A binder for this SpoIIAA family protein from Shewanella had to cover a largely helical surface where aromatic and aliphatic side chains lay among charged and polar ones. The chemical problem was to bury the greasy parts without leaving their polar neighbours short of either water or a partner. All structures and binding effects described here came from computation, not experiment.

Target sequence: MITLTPQGNTLSVAGRLDAAVVKQLWPEVATLVPADTSCLDLRQLSYSDSAGVAFLLELWQRAHSRGQSITLMSPSPQLGKLIALYDLEAFFVEEA

Starting minibinder: MSARQEREYRRAMFRYVVAGLRGIRAAKRRYGLSDGEKFDLVLLFVQSLVEVRREMREYFARR

The binder presented two helices. The first laid Phe14, Val17, Val18 and Leu21 against target Leu57, Trp60, Leu88 and Phe91. The second ran from target Trp26, past Ser50 and Ala54, to Tyr86 and the loop residue Asp87. Each mutant was made from, and compared with, the reference, meaning the best design up to that point.

Tyrosine 9 to phenylalanine, together with leucine 49 to lysine, was expected to hurt binding severely. Binder Tyr9 had hydrogen-bonded to target Asp87, while Leu49 had rested against target Tyr86 and Leu88. The mutant could not be placed reliably on the target. Losing the hydroxyl and putting a charge in a hydrophobic contact were both plausible causes, but they could not be separated.

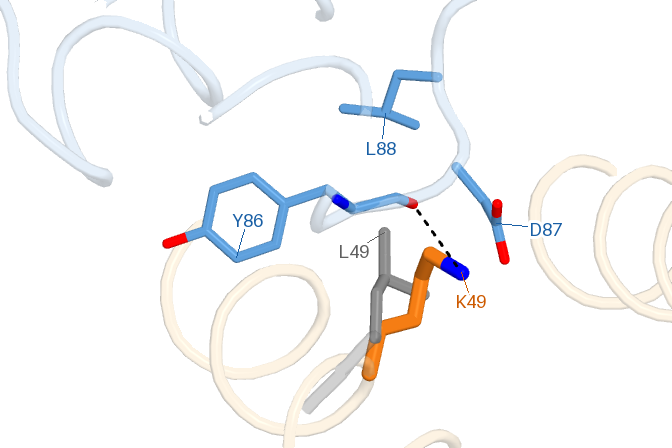
Leucine 49 to lysine near target Tyr86, Asp87 and Leu88, with the old side chain gray, the new one orange and target residues blue. Dashes in these pictures mark polar contacts in a single prediction; the discussion ignores those that don't recur across predictions.

Aspartate 35 to phenylalanine and phenylalanine 39 to tryptophan, early in the second helix, were expected to hurt. Binder Phe35 kept the aspartate's contact with target Trp26 but not Pro27. The larger ring at position 39 reached target Ala54 and Phe55 and left Lys23. Elsewhere, binder Val42 lost touch with target Trp26, and binder Arg10 lost its salt bridge to Asp87, suggesting that the added bulk disturbed the fit.

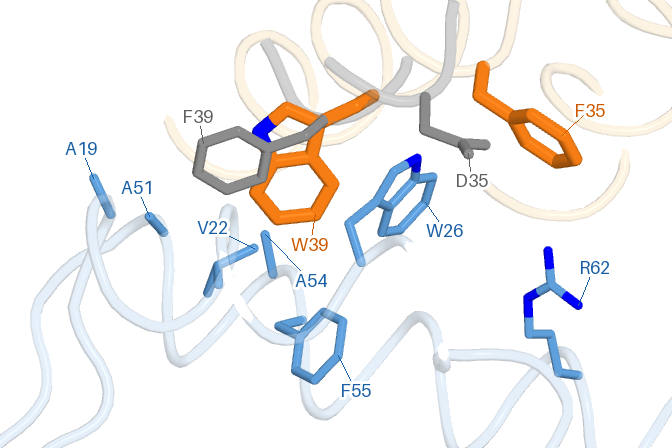
Aspartate 35 to phenylalanine and phenylalanine 39 to tryptophan, with target Val22, Trp26, Ala51 and Phe55.

Leucine 43 to histidine was expected to help. In the middle of the second helix, leucine had simply leaned on target Ser50 and Ala51. Histidine preserved that packing and added hydrogen bonds to Ser50 and the backbone of Ala51. Its ring nitrogens probably satisfied polar groups that a hydrocarbon could only cover. This mutant became the reference.

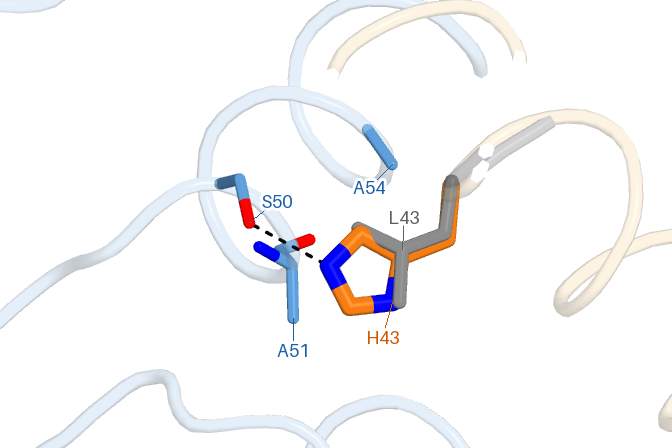
Leucine 43 to histidine beside target Ser50, Ala51 and Ala54.

For arginine 53 to alanine, little change in binding was expected. Arginine had packed against target Asp87 and formed a salt bridge with it, whereas alanine hardly reached it. Binder Arg57, a helical turn away, took up a salt bridge to the same aspartate and may have compensated. The reference kept Arg53.

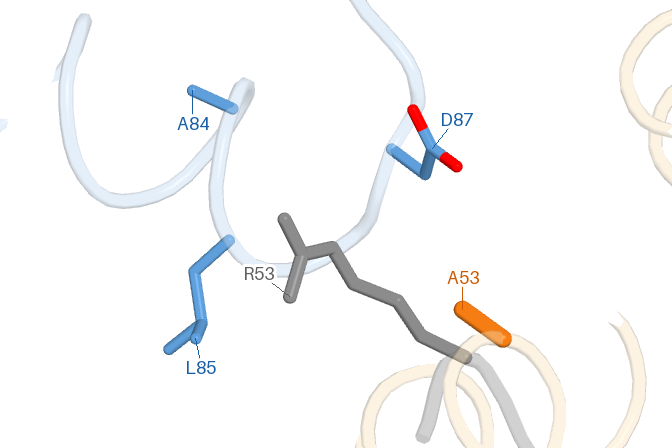
Arginine 53 to alanine near target Ala84, Leu85 and Asp87.

Pairing phenylalanine 39 to tryptophan with aspartate 40 to glutamine was expected to hurt badly. Tryptophan again reached target Ala54 and Phe55, giving up Ala19 and Lys23, while glutamine lost the salt bridge that binder Asp40 had made to Lys23. On the first helix, binder Leu21 lost its contact with target Trp60 and its backbone hydrogen bond to Gln61. The bulkier ring may have shifted the binder, though its effect was not isolated.

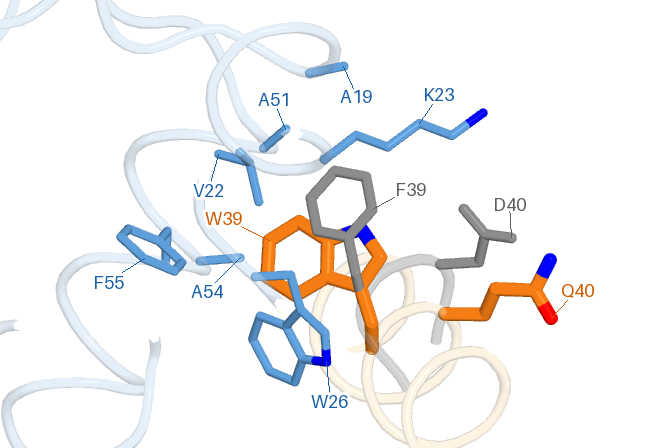
Phenylalanine 39 to tryptophan and aspartate 40 to glutamine, with target Ala19, Lys23, Trp26 and Phe55.

On the first helix, phenylalanine 14 to isoleucine was expected to hurt greatly. Both side chains touched target Phe91, so the local contacts did not explain the size of the effect. Binder Leu21 again lost its packing against target Trp60 and its hydrogen bond to Gln61, and binder Lys38 came near the like charge of target Arg62. Possibly the flat ring seated the helix in a way that a shorter, branched side chain could not.

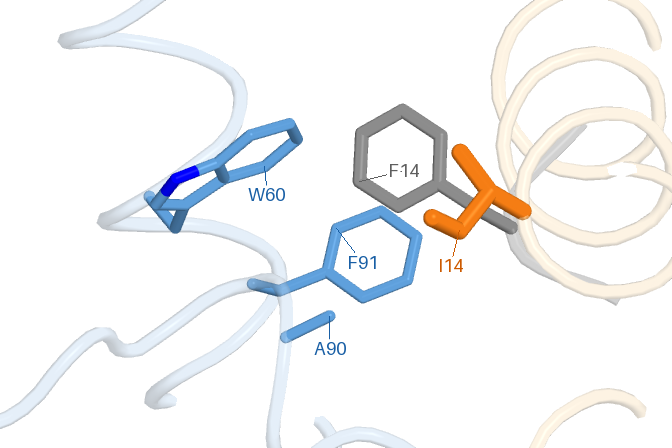
Phenylalanine 14 to isoleucine near target Trp60, Ala90 and Phe91.

Arginine 10 to alanine with glutamine 47 to methionine was expected neither to help nor to hurt. Alanine gave up a salt bridge to target Asp87, and methionine traded a hydrogen bond to target Ser50 for glancing contact with Ser50 and Tyr86. Both polar interactions appeared dispensable, perhaps because other binder residues served the same partners. Neither substitution was kept.

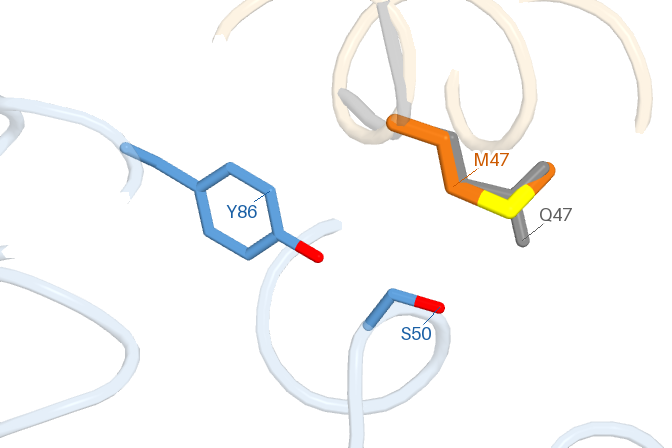
Glutamine 47 to methionine beside target Ser50 and Tyr86.

The mutant combining valine 18 to tryptophan and phenylalanine 39 to isoleucine was expected to hurt binding sharply. Binder Val18 had touched target Trp60 and Phe91; tryptophan lay against Trp60, Gln61 and His64. At position 39, isoleucine retained target Val22, Lys23 and Trp26 but no longer reached Ala19 or Ala51. Crowding at the first site, underfilling at the second, or both could have been responsible.

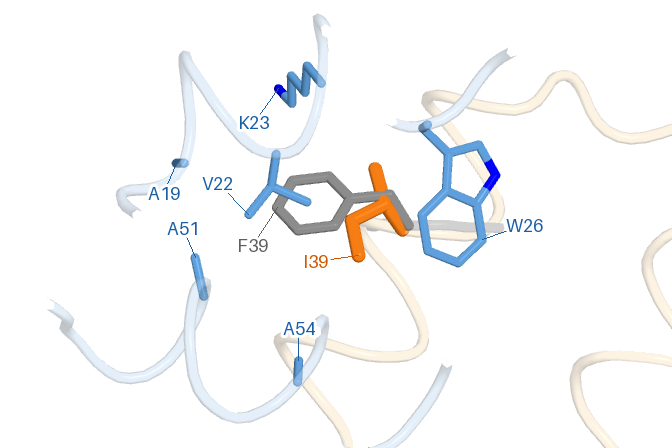
Phenylalanine 39 to isoleucine among target Ala19, Val22, Lys23, Trp26 and Ala51.

Methionine 13 to tyrosine and arginine 53 to lysine were together expected to help. Methionine had only grazed target Tyr86 and Asp87, whereas tyrosine packed against Asp87 and hydrogen-bonded to the backbone of Tyr86. Lysine gave up arginine's salt bridge to Asp87 but stayed in contact with it and bonded to the backbone of target Leu85, while binder Arg57 picked up the bridge. Engaging the target backbone from both helices probably contributed, although neither substitution could be credited alone. Both entered the reference.

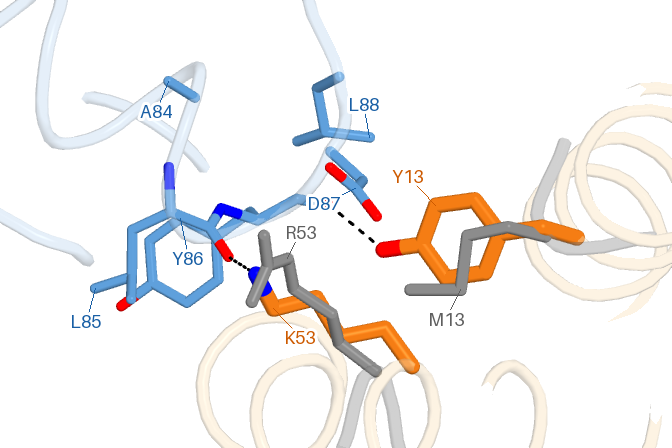
Methionine 13 to tyrosine and arginine 53 to lysine around target Leu85, Tyr86 and Asp87.

Arginine 22 to asparagine left the expected binding about where it was. The first-helix arginine had scarcely met target Gln61, and asparagine formed a hydrogen bond with it. Such a bond may gain little when it merely replaces bonds to water. The substitution was not carried forward.

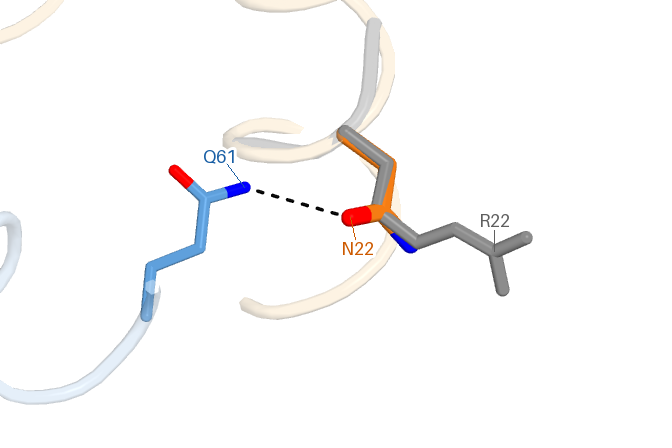
Arginine 22 to asparagine beside target Gln61.

Changing tyrosine 13 to glycine and leucine 21 to serine was expected to hurt a great deal. Binder Tyr13 had engaged target Tyr86 and Asp87, and Leu21 had covered target Leu57, Trp60 and Gln61. No trustworthy bound arrangement emerged for the mutant. Both substitutions removed packing surface, and glycine also tends to destabilize helices, so either could have contributed.

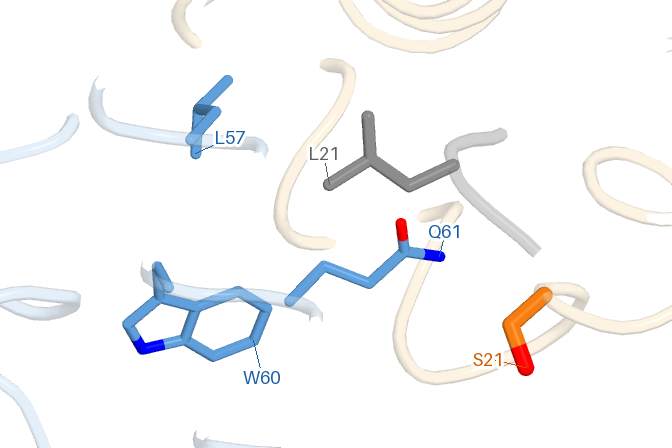
Leucine 21 to serine, overlaid on the reference's pose, with target Leu57, Trp60 and Gln61.

Aspartate 40 to alanine was expected to make no real difference and was not retained. The salt bridge to target Lys23 disappeared, while binder Gln47 gained a hydrogen bond to target Ser50. This tolerance suggested that tryptophan 39 had been the larger problem when paired with glutamine 40, although the reference had changed since then.

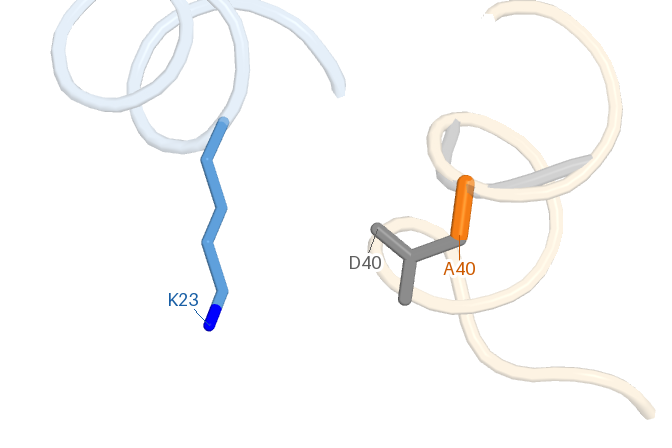
Aspartate 40 to alanine near target Lys23.

Lysine 38 to arginine plus valine 46 to glutamate was expected to hurt severely. Binder Lys38 had lain against target Trp26 and paired with Glu58, while Val46 had nestled among target Val53, Ala54 and Tyr86. The modelled complex was too uncertain to assign new contacts. Since arginine preserved the charge at position 38, the cost of burying a carboxylate at position 46 seemed the likelier cause.

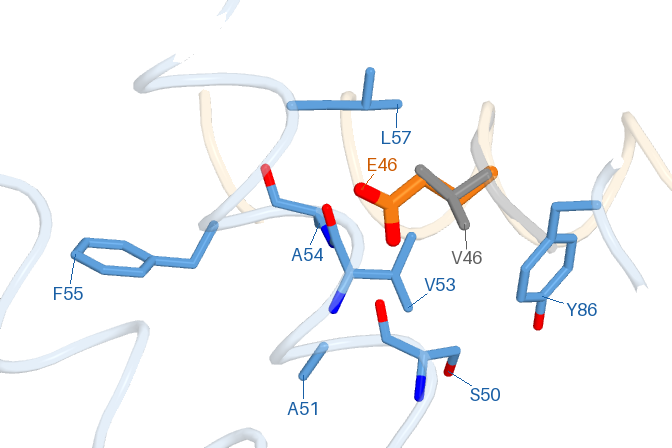
Valine 46 to glutamate, overlaid on the reference's pose, with target Val53, Ala54 and Tyr86.

With glycine 36 to aspartate, essentially no effect was expected. Both residues only brushed target Lys23 from the start of the second helix, and the added negative charge formed no salt bridge. Glycine stayed in the reference.

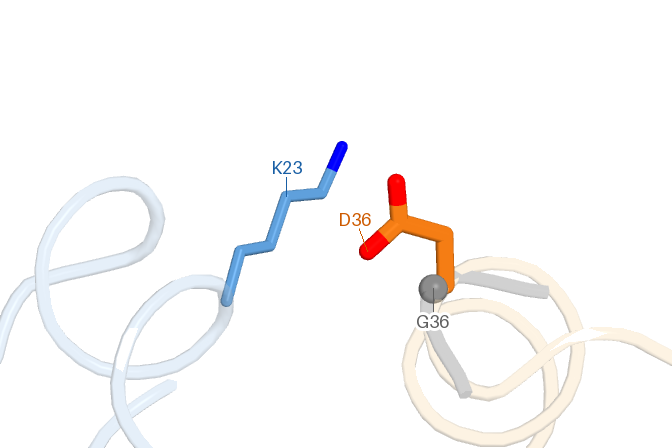
Glycine 36 to aspartate near target Lys23.

Lysine 38 to serine was expected to help. Lysine had formed a salt bridge with target Glu58, but had also sat close to the positive Arg62. Serine instead hydrogen-bonded to target Trp26, and binder Arg25 took over Glu58 and bonded to Gln61. Binder Val17 gained contact with target Leu57, although Leu21 lost its Trp60 contact and its bond to Gln61. The rearranged polar network, perhaps with less repulsion at position 38, apparently outweighed the losses. Ser38 was carried forward.

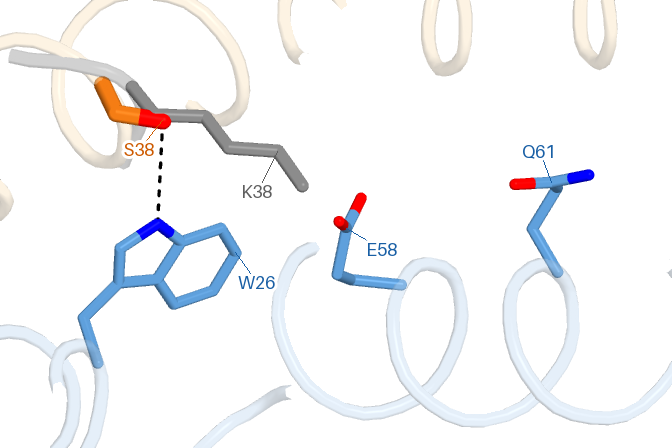
Lysine 38 to serine with target Trp26, Glu58 and Gln61.

Histidine 43 to tryptophan was expected to be roughly neutral, and histidine remained. Tryptophan still covered target Ser50 and Ala51 and hydrogen-bonded to Ser50, but lacked the bond to the Ala51 backbone. It reached target Ala19 as binder Phe39 lost that contact. A ring able to bond to Ser50, which leucine could not do, seemed to be the useful shared feature.

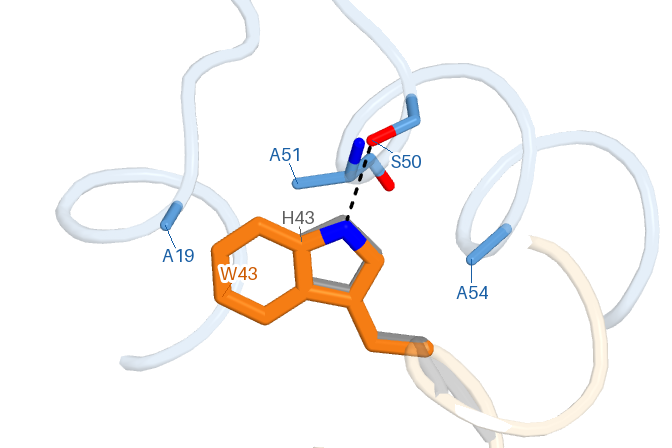
Histidine 43 to tryptophan beside target Ala19, Ser50 and Ala51.

From glutamine 47 to valine, no appreciable change was expected. Valine lost the hydrogen bond to target Ser50 and only skimmed Ser50 and Tyr86. As with methionine earlier, the result implied that this bond contributed little, and the reference was unchanged.

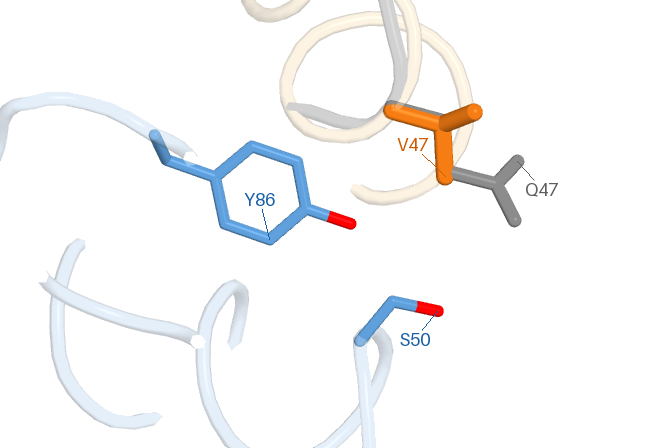
Glutamine 47 to valine near target Ser50 and Tyr86.

The best design overall combined leucine 43 to histidine, methionine 13 to tyrosine, arginine 53 to lysine and lysine 38 to serine. Its interface was modelled with confidence, and it was predicted to bind far better than the starting minibinder.

Final sequence: MSARQEREYRRAYFRYVVAGLRGIRAAKRRYGLSDGESFDLVHLFVQSLVEVKREMREYFARR

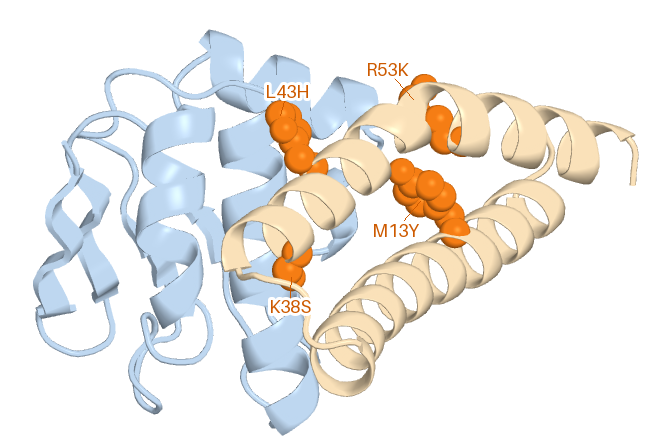
The whole final complex, with the target pale blue, the binder pale orange and side chains that differ from the start as orange spheres.

The predictions favored a closely fitted hydrophobic core. On the binder's first helix, this meant phenylalanine at position 14, with Val17, Val18 and Leu21 over target Leu57, Trp60 and Phe91. On the second, it meant phenylalanine at 39 against target Val22 and Trp26, and nonpolar residues at 46 and 49. Of these, only Phe14 was substituted alone, so the case for the others was less direct. Charge at 46 or 49, a small polar residue at 21, more bulk at 18, and either tryptophan or isoleucine at 39 all appeared in disfavored mutants.

Around that core, the predictions favored a hydrogen-bonding ring at binder position 43 facing target Ser50, Tyr13 together with Lys53 along target Leu85 to Asp87, and a small neutral polar residue at 38 beside target Trp26, leaving Glu58 to binder Arg25. Binder positions 10, 22, 36, 40 and 47 tolerated the substitutions tried, so a peripheral salt bridge or hydrogen bond was, by itself, a poor guide to predicted binding.